# Mutants of a minibinder against head decoration protein

The target was head decoration protein.

Target sequence: MANLVEKREFTPKKFYAGEFPVVTDTGTAGKEIAQYDMIMSVTDSTSGAVTLEPATTAGIANVVGIAVNAAKAEEPVVYIMTGEVFADAVNIGAVDAAAAKAALRKLSIFLK

Starting binder sequence: MNLAEFIRELAKRLRGIGTVTLNGEYAVALKHRDIITSFAVTKKYKLYVNIPDAKYDKFTEFIFDLGGDESKFREYVDEMIELSKEINQ

In silico complex, binder last:
């Protein structure tokens, strides 16, 4: 039997706001990501490796979704690519709210 | 089997339970009814099982140490299939 190292449970604020199909992907955190962070992809210019980070204003064009789990650097992060979610549940950091809504809308993530 | 083969074999077996999506060489997600179960392995031989629960706005994560003895990975696939069946009852 594989050895269980840790079990984590989170009962956070309400996140899913509707029945639009949720599609997920998994990536690698390049730095610490909090649960429900809007996240962006970052490509290392030398290796071509892609990691995920909390989205910034400068990186808005590379937003890929919203993290479902918290992750430390080098840990996997599951994120939604599509869905209906409550706007007040999503961590957009310093990104302008209208810009975040527009970026997420292009992915078929609808802030409610 | 190695870590990538572990993920591919797990994906093959999970298709008996529900809809399976490979997310690169080291991650796979199972969708069955409204439950998503995501599996990811790292080069440190950790297996992360993440279960977002949209119905109850809940998130569960299991972290397993696979260890470096790849001869046991077939047994671990069997264990993850059983876990997936229990989650999706």
């Amino acid at each position: 039997m594989a050895n269980l190292v840790e079990k984590r449970e989170f009962t956070p604020k309400k996140f899913y706001a509707g029945e639009f199909p949720v599609v997920t992907d998994t990536g690698t955190a390049g730095k610490e990501i909090a649960q429900y962070d809007m996240i962006m992809s970052v490509t290392d210019s030398t290796s071509g490796a892609v990691t995920l980070e909390p989205a910034t204003t400068a990186g808005i064009a590379n937003v890929v979704g919203i993290a479902v789990n918290a992750a430390k650097a080098e840990e996997p992060v599951v994120y939604i690519m599509t869905g209906e979610v409550f706007a007040d549940a999503v961590n957009i950091g310093a990104v302008d709210a209208a810009a975040a809504k527009a970026a997420l809308r292009k992915l078929s993530i609808f802030l409610k | 089997m190695n870590l990538a083969e572990f993920i591919r074999e797990l994906a093959k077996r999970l298709r008996g339970i529900g809809t399976v999506t490979l997310n690169g060489e080291y991650a796979v997600a199972l969708k069955h009814r409204d439950i998503i179960t995501s599996f990811a392995v790292t080069k440190k031989y950790k297996l992360y099982v993440n279960i977002p629960d949209a119905k109850y706005d809940k998130f569960t994560e299991f972290i397993f140490d696979l260890g470096g003895d790849e001869s046991k990975f077939r047994e671990y696939v069997d264990e993850m299939i059983e876990l997936s069946k229990e989650i999706n009852q």

All structures and mutation effects came from computation, not from experiment.

## Glu79Tyr

The Glu79Tyr mutant was compared with the starting binder, the initial template, and its predicted binding was about equivalent. In the binder's second helix, Glu79 lay against target Met1 and hydrogen-bonded to the backbone of target Ala2. Tyrosine kept only the Met1 contact, suggesting that the hydrogen bond was dispensable. The template was unchanged.

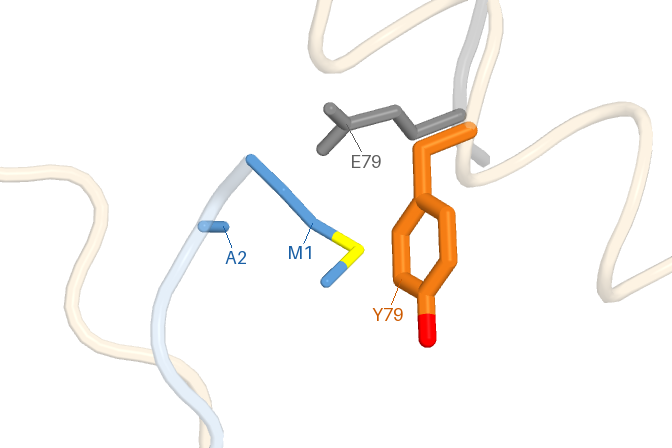
Glu79Tyr beside target Met1 and Ala2, with the old side chain in gray, the new one in orange and target residues in blue. Dashes in these pictures mark polar contacts in a single prediction; the text goes by what most predictions agree on, which may be fewer bonds.

## Asn23Gln

Carrying Asn23Gln, the binder was predicted to attach far more firmly. Asn23, in a binder loop, rested against target Asp25. Glutamine kept that contact, packed against target Thr26, and formed hydrogen bonds to Thr26 and the backbone of target Thr24. Its extra methylene probably brought the amide within reach of both partners. This mutant became the template.

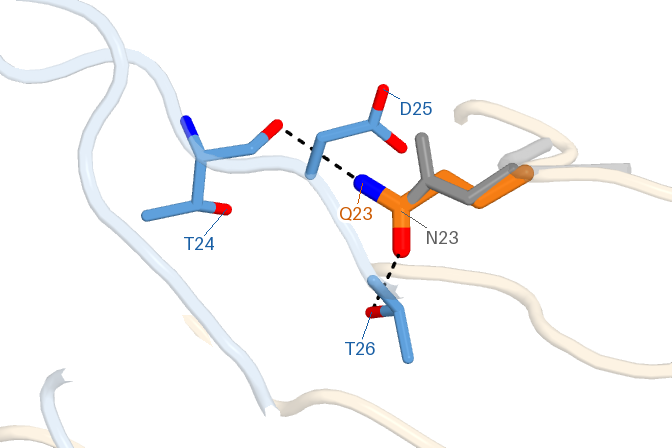
Asn23Gln with target Thr24, Asp25 and Thr26.

## Tyr48Met

Following Tyr48Met, the binder was expected to bind far less tightly. Tyr48, in the binder's fourth strand, lay against target Glu75 and Pro76, whereas the methionine mutant could not be placed reliably on the target. Aromatic rings often stack well against proline, and a flexible chain may have been a poor substitute for that flat surface. Tyr48 was retained.

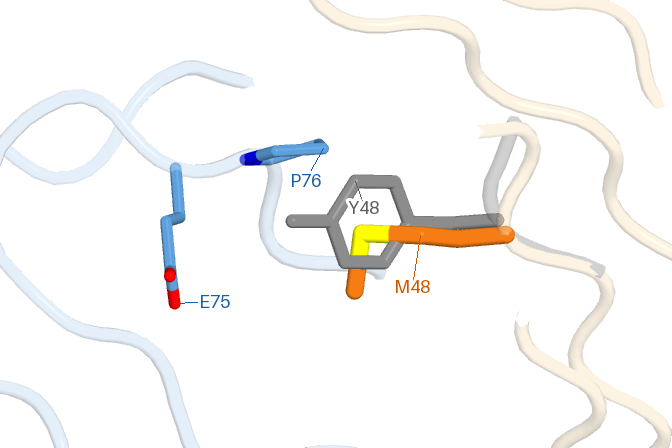
Tyr48Met with target Glu75 and Pro76.

## Ile63Leu

With Ile63Leu, binding was predicted to be comparable to the template's. This position in the binder's fifth strand kept its backbone hydrogen bonds with target Val5 and Glu6, while its side-chain contact moved from Glu6 to Val5. Packing was lost between binder Glu61 and target Arg8, and between binder Phe64 and target Asn3. The preserved strand pairing apparently mattered more than these details. The mutation was not carried forward.

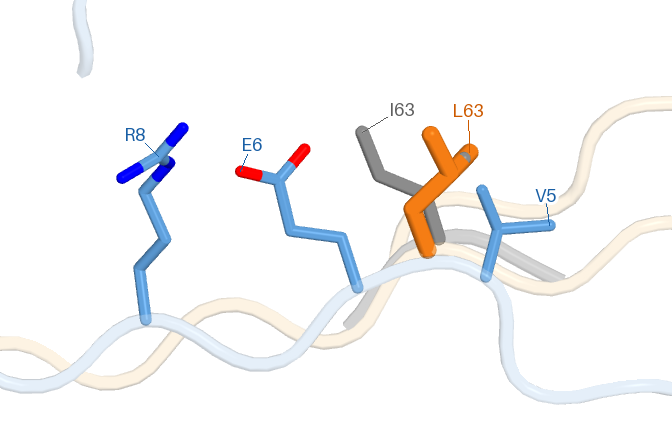
Ile63Leu with target Val5, Glu6 and Arg8.

## Asp65Leu

The Asp65Leu mutant was judged far worse than the template in predicted binding. Asp65, at the end of the binder's fifth strand, paired through its backbone with target Asn3. The mutant gave no dependable model of the complex, so the cause was uncertain. A small polar side chain may have helped hold the strand end in position. Asp65 was kept.

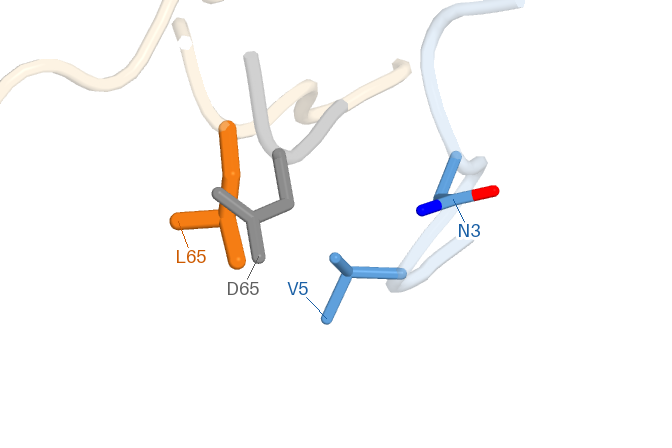
Asp65Leu, overlaid on the template's pose, with target Asn3 and Val5.

## Ala27Thr

Carrying Ala27Thr, the binder was predicted to attach far less firmly. From the binder's second strand, alanine and threonine both touched target Thr26, but in the mutant binder Gln23 no longer packed against that residue. The larger, branched side chain may have crowded a closely fitted site. The template stayed as it was.

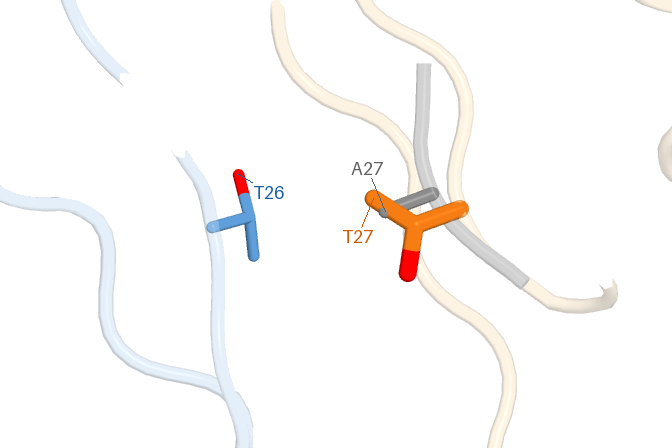
Ala27Thr with target Thr26.

## Pro52Ile

Following Pro52Ile, the binder was expected to bind more tightly. Both residues contacted target Val68 from the binder's fourth strand, and a salt bridge between binder Lys58 and target Glu9 was lost, so the contacts did not explain the gain. Isoleucine favors β-structure and has the backbone NH that proline lacks, which may have made the strand more regular. This mutant became the template.

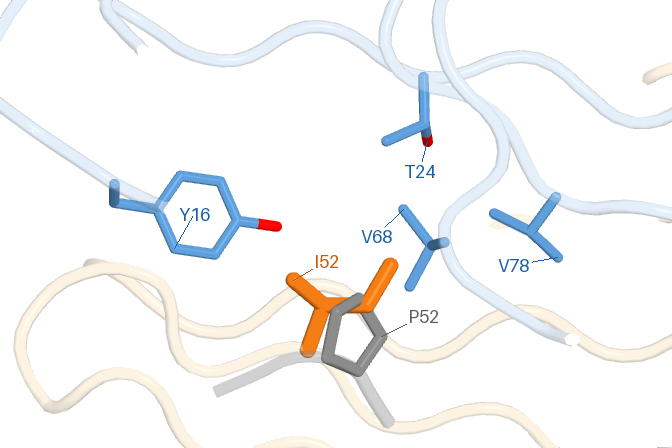
Pro52Ile with target Tyr16, Thr24, Val68 and Val78.

## Leu66Val

With Leu66Val, predicted binding was comparable to that of the template. Leucine and valine each only grazed target Ala2 from a binder loop, so shortening the side chain probably removed little from the interface. Leu66 was retained.

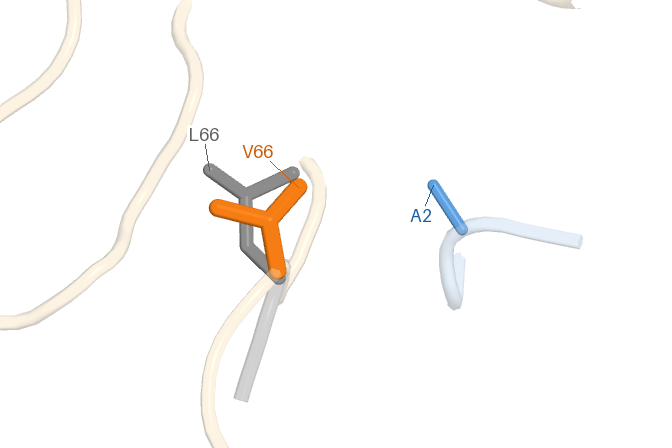
Leu66Val with target Ala2.

## Phe62Leu

The Phe62Leu mutant was roughly equivalent to the template in computed binding. In the binder's fifth strand, leucine preserved the contacts of phenylalanine with target Leu4 and Lys7, and neighboring binder Ile63 gained one with target Val5. An aromatic ring therefore seemed unnecessary here. The mutation was not adopted.

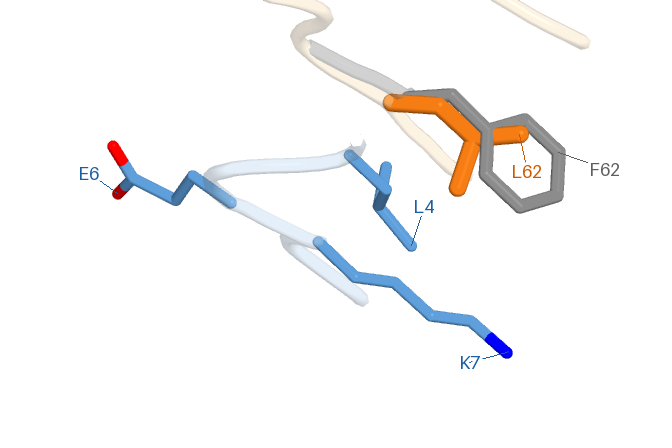
Phe62Leu with target Leu4, Glu6 and Lys7.

## Thr42Lys

Carrying Thr42Lys, the binder was predicted to hold the target far less firmly. Thr42, in the binder's third strand, sat against target Pro76, and no reliable bound arrangement emerged with lysine. Although target Glu74 and Glu75 offered negative charge nearby, a long, charged side chain may not have fitted the space that threonine occupied. Thr42 was kept.

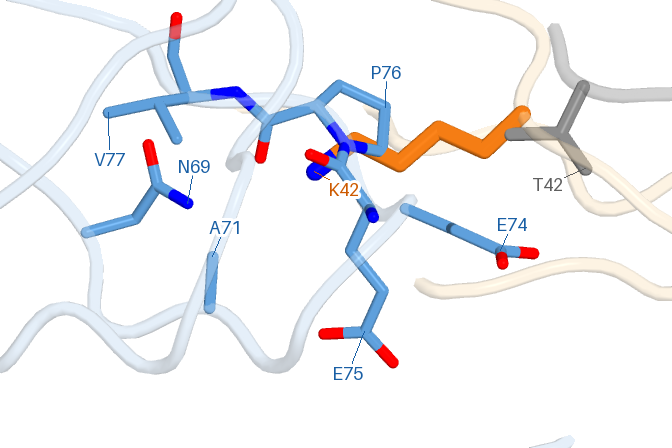
Thr42Lys, overlaid on the template's pose, with target residues including Glu74, Glu75 and Pro76.

## Ala54Ile

Following Ala54Ile, tighter binding was predicted. Ala54, in a binder loop, touched target Tyr16. Isoleucine reached both Tyr16 and target Val22, and binder Ile52 also came into contact with Tyr16. The larger aliphatic side chain probably covered this hydrophobic patch more fully. This mutant became the template.

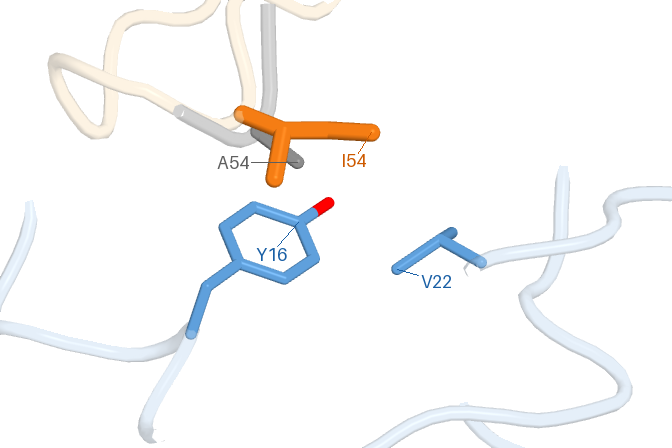
Ala54Ile with target Tyr16 and Val22.

## Phe62Val

With Phe62Val, binding was expected to remain about the same. Binder Phe62 had packed against target Leu4 and Lys7, whereas valine made only glancing contact with these and with target Glu6. Binder Ile63 again gained a contact with target Val5. Together with Phe62Leu, this suggested that packing at position 62 contributed little or was readily compensated. The template was unchanged.

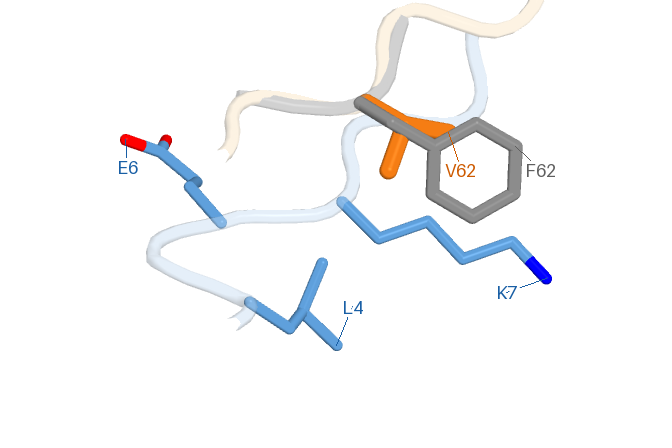
Phe62Val with target Leu4, Glu6 and Lys7.

## Thr60Arg

The Thr60Arg mutant was judged about equal to the template in predicted binding. Thr60, in the binder's fifth strand, lay against target Lys7, and arginine lay against target Glu9 instead. Despite the opposite charges, no salt bridge appeared, so one contact seemed to have been traded for another of similar value. Thr60 was retained.

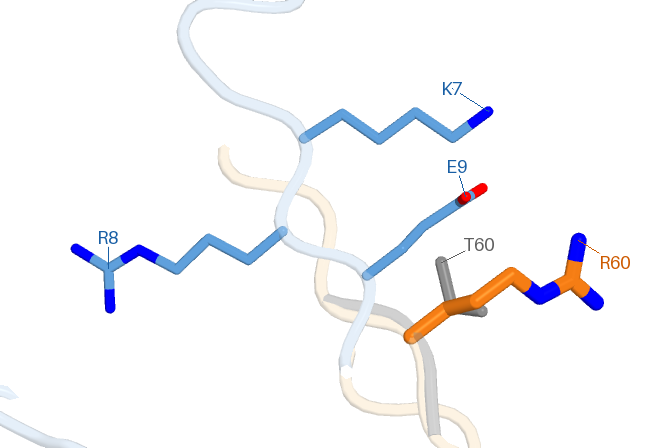
Thr60Arg with target Lys7, Arg8 and Glu9.

## Ala27Gln

Carrying Ala27Gln, the binder was predicted to attach less firmly. Glutamine still touched target Thr26, and binder Ser38 gained a hydrogen bond to that residue, but binder Gln23 lost its packing there. Both replacements of Ala27 thus pointed to limited room. The milder penalty than with threonine may have reflected glutamine's ability to bend away. Ala27 was kept.

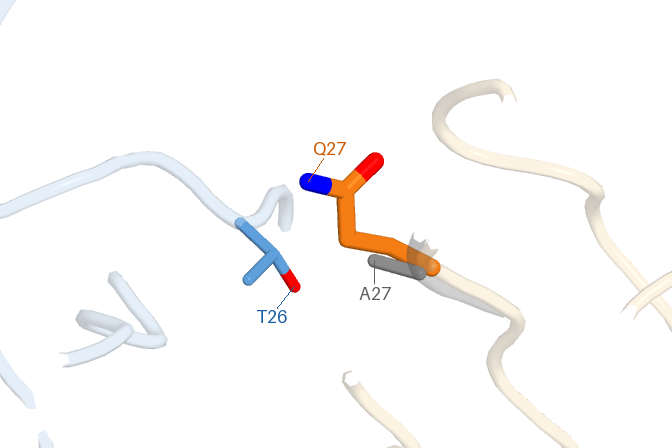
Ala27Gln with target Thr26.

## Phe59Thr

Following Phe59Thr, the binder was expected to bind more tightly. In the binder's fifth strand, threonine kept the backbone pairing and packing with target Phe10 but gave up the ring's contacts with target Val68 and Asn69. Binder Glu61 gained packing against target Phe10, as did binder Ile63 against target Arg8. Packing was lost between binder Gln23 and target Thr26, and between binder Ile52 and target Tyr16.

These mixed changes gave no clear explanation, although a smaller, strand-favoring residue may have let the paired strands settle together. They also suggested that lost Gln23 packing did not by itself account for the results at position 27. The mutation was carried forward.

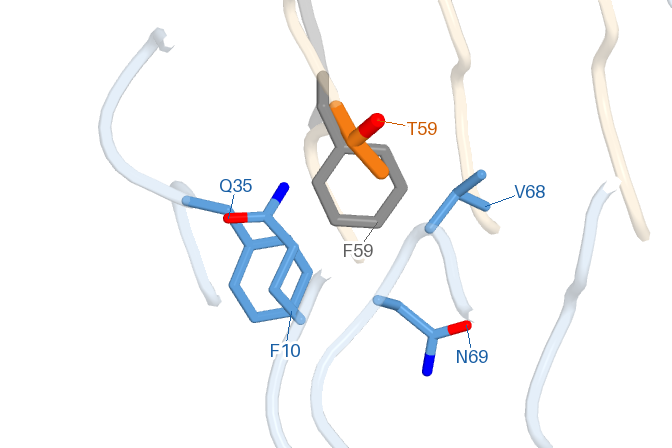
Phe59Thr with target Phe10, Gln35, Val68 and Asn69.

## Ser38Phe

With Ser38Phe, binding was predicted to be far poorer. Ser38, in the binder's third strand, contacted target Val78, and phenylalanine additionally reached target Thr24 and Thr26. However, binder Ala27 lost its contact with Thr26, and binder Lys31 lost its hydrogen bond to the backbone of target Val22. The ring probably acted as a wedge, making its own contacts at the expense of the surrounding fit. Ser38 was retained.

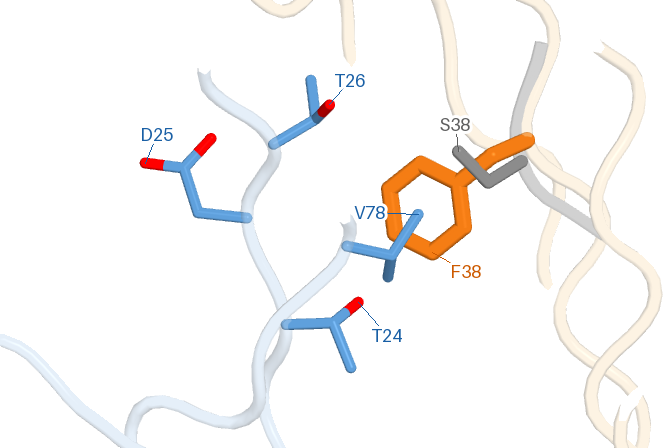
Ser38Phe with target Thr24, Asp25, Thr26 and Val78.

## Asn23Gln + Pro52Ile + Ala54Ile + Phe59Thr

The best design of the series carried Asn23Gln + Pro52Ile + Ala54Ile + Phe59Thr. Its predicted binding was far better than that of the starting binder, and its interface was modelled with confidence.

Final binder sequence: MNLAEFIRELAKRLRGIGTVTLQGEYAVALKHRDIITSFAVTKKYKLYVNIIDIKYDKTTEFIFDLGGDESKFREYVDEMIELSKEINQ

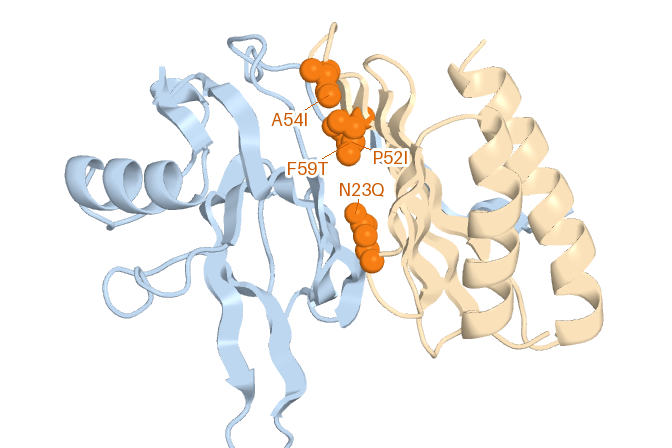
The final complex, with the target in pale blue, the binder in pale orange and side chains that differ from the start as orange spheres.

## What the predictions favored

The favored binder paired its fifth strand with the target's N-terminal segment, from Asn3 to Phe10, through the backbones of binder residues 59, 61, 63 and 65. Binder Glu61 added a salt bridge to target Arg8. Along this strand, threonine was preferred to phenylalanine at 59, while the substitutions tried at 60, 62 and 63 made little difference, as did those beyond it at 66 and 79.

Elsewhere, the predictions favored glutamine at binder position 23, long enough to hydrogen-bond with target Thr24 and Thr26. They also favored isoleucines at 52 and 54, against the hydrophobic side chains of target Val68, Tyr16 and Val22. Around target Pro76, they preferred the binder's aromatic Tyr48 and compact Thr42.

The changes to avoid were methionine at binder position 48, lysine at 42, leucine at 65, and added bulk at 27 or 38, where small residues facing target Thr26 and Val78 gave the better predicted fit.